# Design review: a minibinder for a Haloplanus thioredoxin family protein

The target is a thioredoxin family protein from an unclassified Haloplanus.

Target sequence: MTDTRTTDAPTPVRLDTAAALDRFVAAHDRALVEFYTAGCSACGAMEPVLGLVTEETGVPVAFVNPRGDPALIEDYDITRVPTLVVFEDGTPTDRLDDGFVGADRVVELLGYTDLL

Starting binder sequence: QELVIEEIIQRFELFMYRAWYRFERFLESKGLPITPETREEFINGMYYYIRENYRSERIRRRLIRLVEEFMAEQ

Backbone model:
């Protein structure tokens, strides 16, 4: 199994456990996580948006379906999808859960207001 | 209409995932194992919740399928 940590690319990843999420957010100074469920149309529409965001900002992106590890629902109080959470140094700092948002709104959430 | 149904299903899915997590934690706190009987108790609780909170038979059938699919993985 290859060690992908030494070749960290901005390509978004899919994570399916709390342990994997913990490792992901601990490995990066800042990370953006989208919680989703299968069949969520707005979640699907968010994926190319977040691909653009990671290209533009270098912030790593992960997609998490909490179905396989429901502790994630409790731990992050996930009541809607898509839910976007910003992590800084492994700690959640900001959140959006009001449905689909465009790239400019996500970039603003990450604190890059000069990328208008 | 389709977006409204999608949102109902998504919110129920998240509710169900959390309910199962809390049920497992409750059993653990009482020193009780997960057994076919305790799994059936959870499933029947979800069926009761669906009947009491949703009037559309189409929505009920979809949510019942979600419970069954989810529990097959647990």
């Amino acid at each position: 199994m290859t060690d992908t940590r030494t070749t960290d690319a901005p390509t978004p990843v899919r994570l399916d456990t709390a342990a994997a999420l913990d490792r992901f957010v601990a490995a990066h100074d800042r990370a953006l996580v989208e919680f989703y469920t299968a069949g969520c149309s707005a979640c699907g529409a968010m994926e190319p948006v977040l691909g653009l965001v990671t290209e533009e900002t270098g912030v790593p992106v992960a997609f998490v379906n909490p179905r396989g590890d429901p502790a994630l629902i409790e731990d992050y109080d996930i009541t809607r999808v898509p839910t976007l959470v910003v992590f800084e140094d492994g700690t959640p700092t900001d959140r959006l859960d009001d449905g689909f948002v465009g790239a400019d709104r996500v970039v603003e959430l990450l604190g890059y207001t000069d990328l208008l | 209409q389709e977006l409204v149904i999608e949102e109902i299903i998504q919110r129920f899915e998240l509710f169900m995932y959390r309910a199962w997590y809390r049920f497992e934690r409750f059993l653990e706190s009482k020193g009780l194992p997960i057994t076919p009987e305790t799994r059936e108790e959870f499933i029947n609780g979800m069926y009761y919740y669906i009947r009491e909170n949703y009037r559309s038979e189409r929505i009920r059938r979809r949510l019942i399928r979600l419970v069954e699919e989810f529990m097959a993985e647990q």

All structures and outcomes here are computed rather than measured, with binding judged from predicted complexes.

## Trial 1: E to D at position 73

Changing E to D at position 73 does essentially nothing to predicted binding relative to the starting design, which remains the reference, the best design so far. This residue in binder helix 3 forms a salt bridge with target R67, and the shorter acid still reaches it. Binder Y17 loses its hydrogen bond to that arginine at no evident net cost.

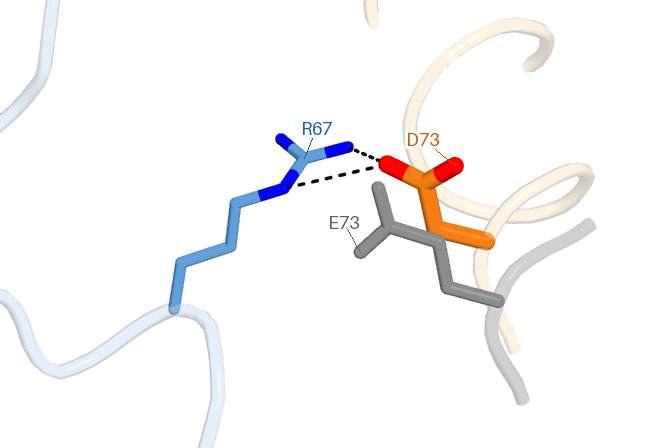
E to D at position 73 beside target R67, with the old side chain gray, the new one orange and the target blue. Here and below, any dashes link polar atoms that lie close in one sampled model; the text counts only contacts that most of the models share.

## Trial 2: E to K at position 6 and F to S at position 70

With E to K at position 6 and F to S at position 70, modelled binding is about as strong as in the reference, and neither mutation is kept. In binder helix 1, E6 hydrogen-bonds to target S41, which K6 only grazes. Binder position 70, in helix 3, makes marginal contact before and after. The salt bridge from binder E7 to target R80 disappears, while binder R18 trades a hydrogen bond to the backbone of target I73 for packing against target E74 and D77. These gains and losses may offset each other.

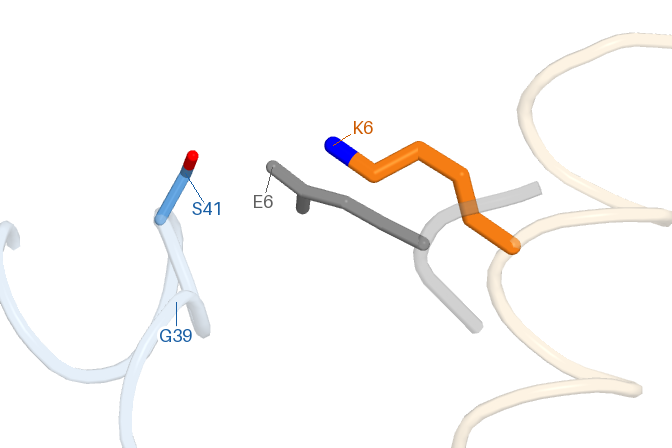
E to K at position 6, with target G39 and S41.

## Trial 3: E to L at position 13 and L to W at position 14

The computed result for E to L at position 13 with L to W at position 14 is roughly unaltered binding, so the reference stands. Binder L14 lies against the target loop of I78, T79, R80 and V81. The larger tryptophan also reaches target T37, P66, R67 and I73, while binder position 13 loses its faint contact. Binder Q10 leaves target C40 and gains contact with target R80 and the V81 backbone, and binder E6 loses its hydrogen bond to target S41. A wider footprint does not necessarily make a better design.

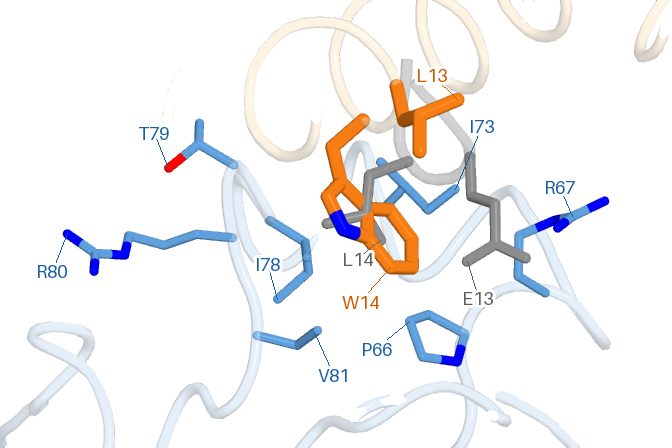
L to W at position 14 and E to L at position 13, with target P66, R67, I73 and I78 through V81.

## Trial 4: R to Y at position 18

The variant with R to Y at position 18 loses predicted affinity and is dropped. Binder R18, in helix 1, forms salt bridges with target E74 and D77, rests against target I73 and hydrogen-bonds to its backbone. The variant cannot be placed reliably on the target, so its contacts are unknown. A likely cause is that neutral tyrosine cannot supply the charge that complements those acids.

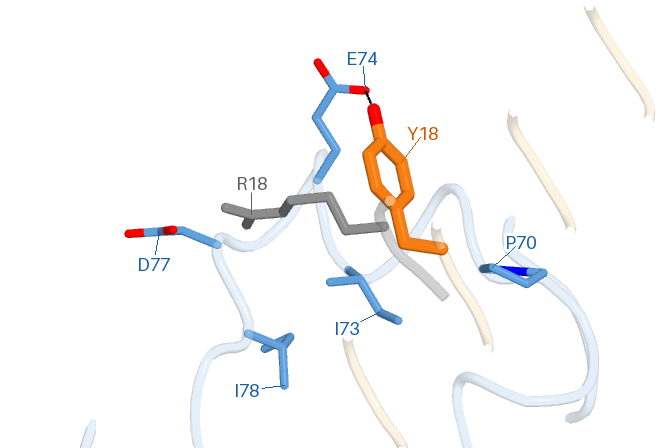
R to Y at position 18, with target P70, I73, E74, D77 and I78.

## Trial 5: Y to L at position 17

According to the structural model, Y to L at position 17 increases binding, and this variant becomes the reference. Binder Y17 lies against target P66, R67, P70 and I73 and hydrogen-bonds to the arginine. Leucine gives up that bond and the P66 contact but keeps the remaining packing, and binder E13 gains a salt bridge with target R67. The smaller side chain may suit this largely nonpolar patch while leaving room for the charged pair to form.

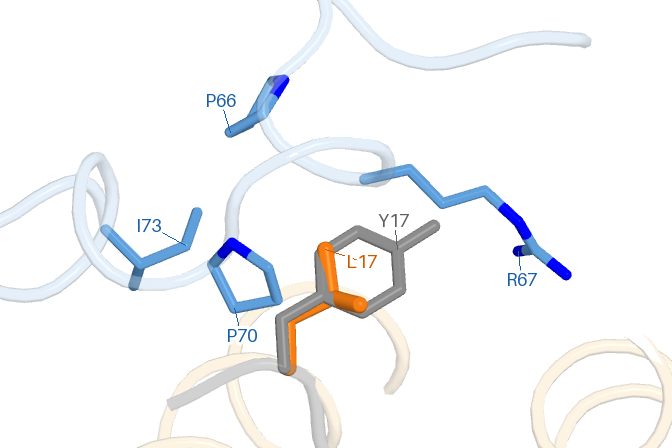
Y to L at position 17, with target P66, R67, P70 and I73.

## Trial 6: L to E at position 14

Changing L to E at position 14 sharply reduces predicted binding, and leucine stays. In the reference, binder L14 sits against target I73, I78, T79 and R80. With glutamate, no dependable arrangement of the complex emerges. Burying a carboxylate beside the target's isoleucines would strip it of water and sacrifice hydrophobic packing, which plausibly explains the loss.

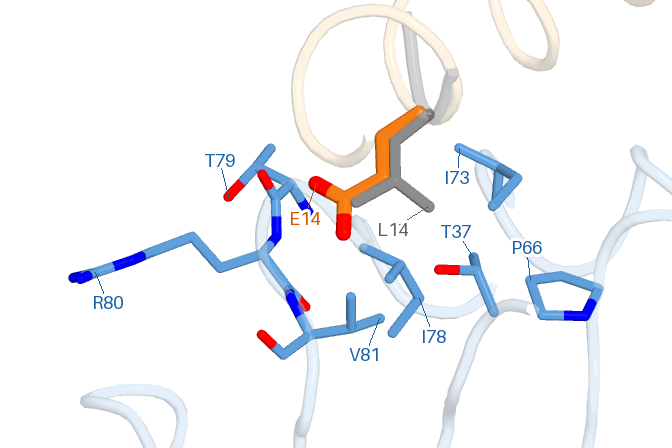
L to E at position 14, overlaid on the reference pose, with target residues including I73, I78, T79 and R80.

## Trial 7: E to V at position 6 and L to V at position 14

With E to V at position 6 and L to V at position 14, modelled binding is weaker than in the reference, and the pair is discarded. Binder E6 hydrogen-bonds to the side chain and backbone of target S41, whereas nonpolar V6 merely brushes target G39. Binder V14 holds target I73, I78 and T79 but no longer reaches R80. Binder L17 picks up target P66, and binder R18 loses its bond to the backbone of target I73. This trial alone cannot assign the loss to either mutation.

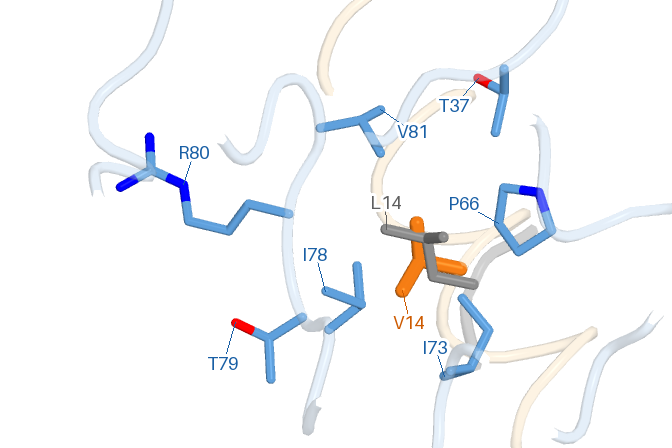
L to V at position 14, with target T37, P66, I73 and I78 through V81.

## Trial 8: Q to N at position 10 and L to V at position 14

The computation for Q to N at position 10 with L to V at position 14 gives tighter binding, and both mutations enter the reference. Binder N10, though shorter, preserves the packing against target C40 and V81. Binder V14, L17 and R18 change contacts just as in trial 7. Valine is therefore acceptable at position 14, which suggests that the earlier loss comes from removing binder E6. Neither of the present mutations is tested alone, and the contacts do not clearly explain the gain.

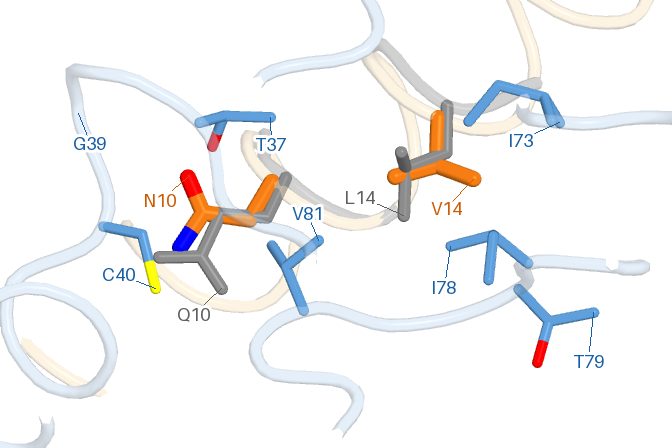
L to V at position 14 and Q to N at position 10, with target residues including C40, I73, I78, T79 and V81.

## Trial 9: R to K at position 11

The variant with R to K at position 11 keeps about the same predicted affinity and is not adopted. Binder R11 lies against target R80, bringing like charges together, while K11 only skims target T79. Any relief from repulsion may be balanced by the lost packing.

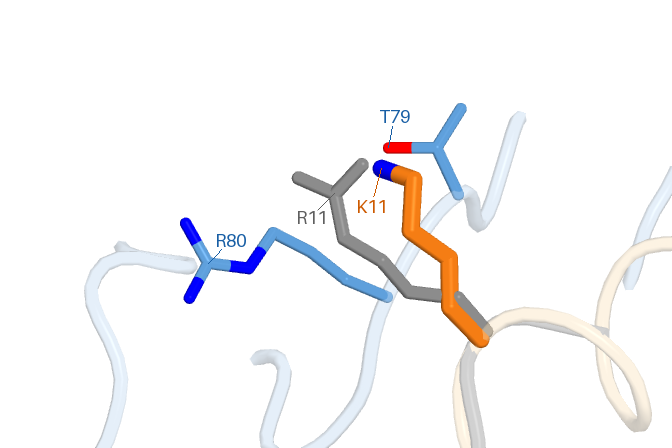
R to K at position 11, with target T79 and R80.

## Trial 10: L to I at position 17

In the structural model, L to I at position 17 decreases binding, so the reference is unchanged. Binder L17 covers target P66, R67, P70 and I73, and isoleucine keeps all but P66. The side chains are equal in size, so shape probably matters: branching closer to the backbone may fit this patch less well.

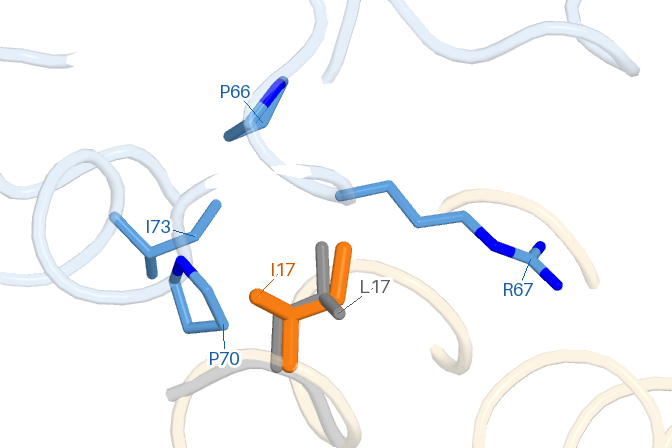
L to I at position 17, with target P66, R67, P70 and I73.

## Trial 11: L to Q at position 17

Changing L to Q at position 17 greatly reduces predicted binding, and the mutation is dropped. The prediction leaves the variant's position on the target uncertain, so no new contacts can be described. A polar amide is presumably a poor substitute for leucine against target P66, P70 and I73, whose side chains offer it no hydrogen bonds.

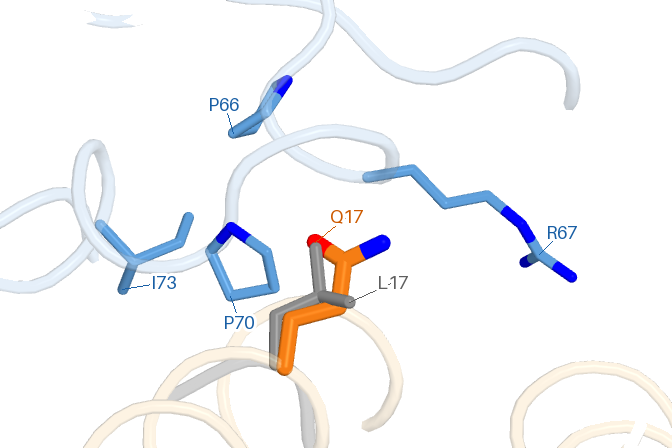
L to Q at position 17, overlaid on the reference pose, with target P66, R67, P70 and I73.

## Trial 12: F to Y at position 70

With F to Y at position 70, modelled binding is stronger, and the variant becomes the reference. Both rings lie against target R67, a common pairing for aromatic side chains and arginine. The added hydroxyl shows no hydrogen bond to the target, and binder L17 loses contact with target P70, so the contacts leave this gain unexplained.

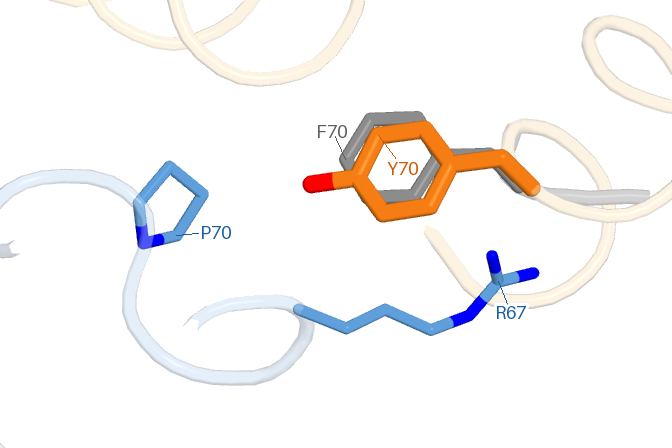
F to Y at binder position 70, with target R67 and P70.

## Trial 13: R to K at position 18 and E to Q at position 69

The computed result for R to K at position 18 with E to Q at position 69 is much weaker binding, and neither is kept. Binder K18 retains the salt bridges with target E74 and D77 and the packing against I73, but lacks arginine's hydrogen bond to the backbone of target I78. Binder position 69 scarcely meets target R67 in either form, and binder L17 loses target P66. Arginine's broader hydrogen-bonding group may matter beyond its charge, although the paired mutation prevents a firm conclusion.

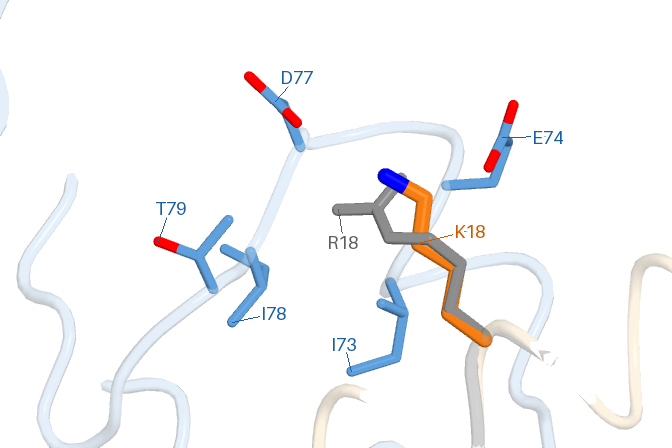
R to K at position 18, with target I73, E74, D77, I78 and T79.

## Trial 14: E to L at position 24 and I to K at position 43

The variant with E to L at position 24 and I to K at position 43 gains predicted affinity and becomes the reference. Neither position, in binder helices 1 and 2 respectively, contacts the target consistently before or after. An effect on the binder's own fold or charge distribution is possible, but the interface offers no explanation, and the credit cannot be divided.

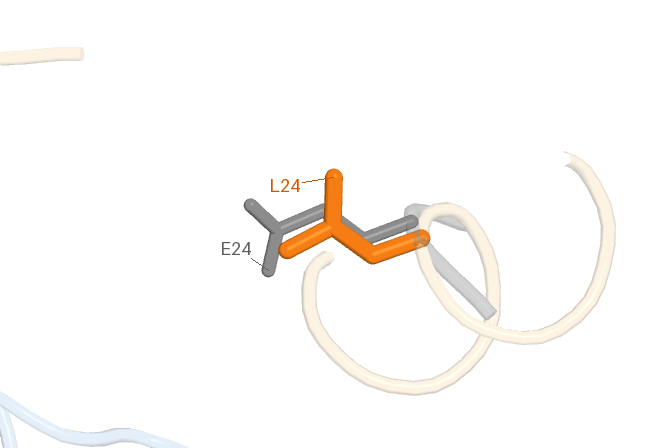
E to L at position 24, with no target residue near enough to be drawn.

## Trial 15: R to D at position 11 and R to S at position 18

According to the model, R to D at position 11 with R to S at position 18 decreases binding, so both arginines stay. Binder D11 removes the like-charge pairing with target R80 but hardly touches it. Binder S18 hydrogen-bonds to target E74, giving up the salt bridges and the contacts with target I73 and I78. Target V81 passes from binder N10 to V14, and binder R22 adds packing against target E74. Given trial 4, the removal of binder R18 is the likelier cause.

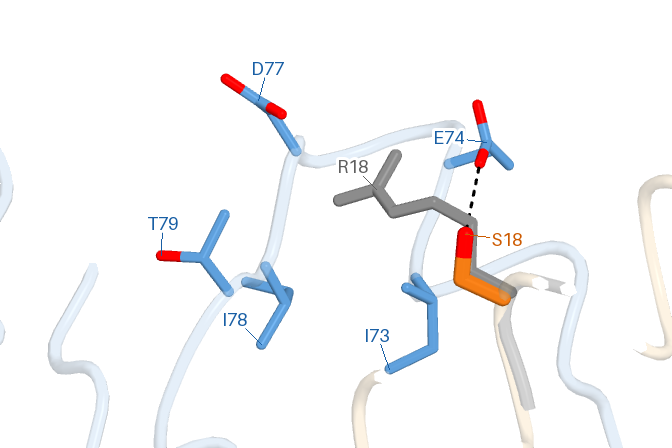
R to S at position 18, with target I73, E74, D77, I78 and T79.

## Trial 16: R to Y at position 22 and Y to N at position 70

Changing R to Y at position 22 and Y to N at position 70 severely reduces predicted binding, and the reference stands. Binder Y22 replaces a salt bridge to target E74 with packing and a hydrogen bond, while binder N70 replaces ring packing against target R67 with hydrogen bonds. Binder E13 and E73 both lose their salt bridges to target R67, and binder L17 loses target P66. New contacts, including a hydrogen bond from binder E13 to target T37, apparently fail to compensate for the lost charge pairs. Either mutation could be responsible.

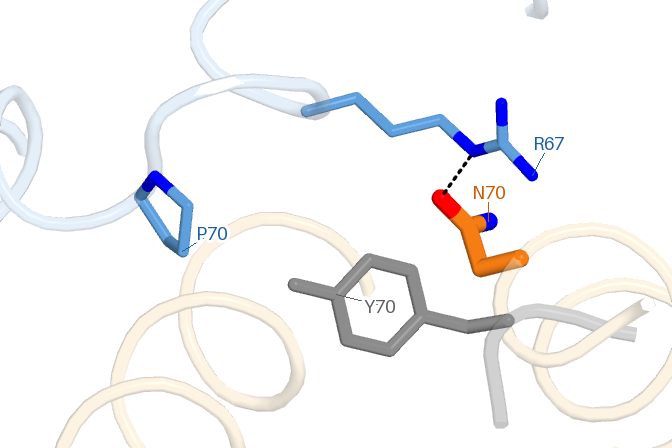
Y to N at binder position 70, with target R67 and P70.

## The final design and what the target wants

The best design is the reference established in trial 14. It carries N10, V14, L17, L24, K43 and Y70, has a confidently modelled interface, and is predicted to bind far better than the starting design.

Final binder sequence: QELVIEEIINRFEVFMLRAWYRFLRFLESKGLPITPETREEFKNGMYYYIRENYRSERIRRRLIRLVEEYMAEQ

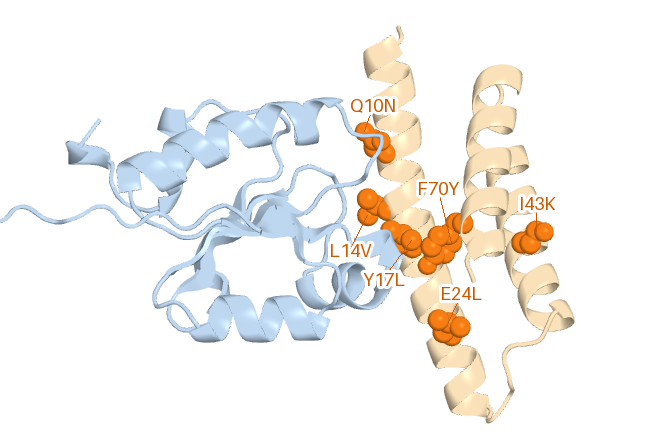
The whole final complex, with the target pale blue, the binder pale orange and the side chains that differ from the start as orange spheres.

The predictions favor a binder helix with a nonpolar center and polar flanks. Position 14 suits a hydrophobic side chain against target I73, I78 and T79: valine, leucine and tryptophan all appear to be accommodated. Position 17 is more selective, with leucine preferred to tyrosine or isoleucine against target P66, R67 and I73. Binder Y21 extends the packing over target P70, A71 and E74, though it is never varied.

Around that center, the predictions favor arginine at binder position 18, facing target E74 and D77, and tyrosine at binder position 70, against target R67. With less direct evidence, they support keeping binder R22 paired with target E74, acids at binder positions 13 and 73 around target R67, binder E6 at target S41, and binder N10 against target C40 and V81. Binder L24 and K43 are worth retaining together despite lying outside the interface.

The predictions argue against an acid at binder position 14, a polar side chain at position 17, any of the tested replacements for R18, and trading the salt bridges to target R67, E74 and D77 for neutral hydrogen bonds.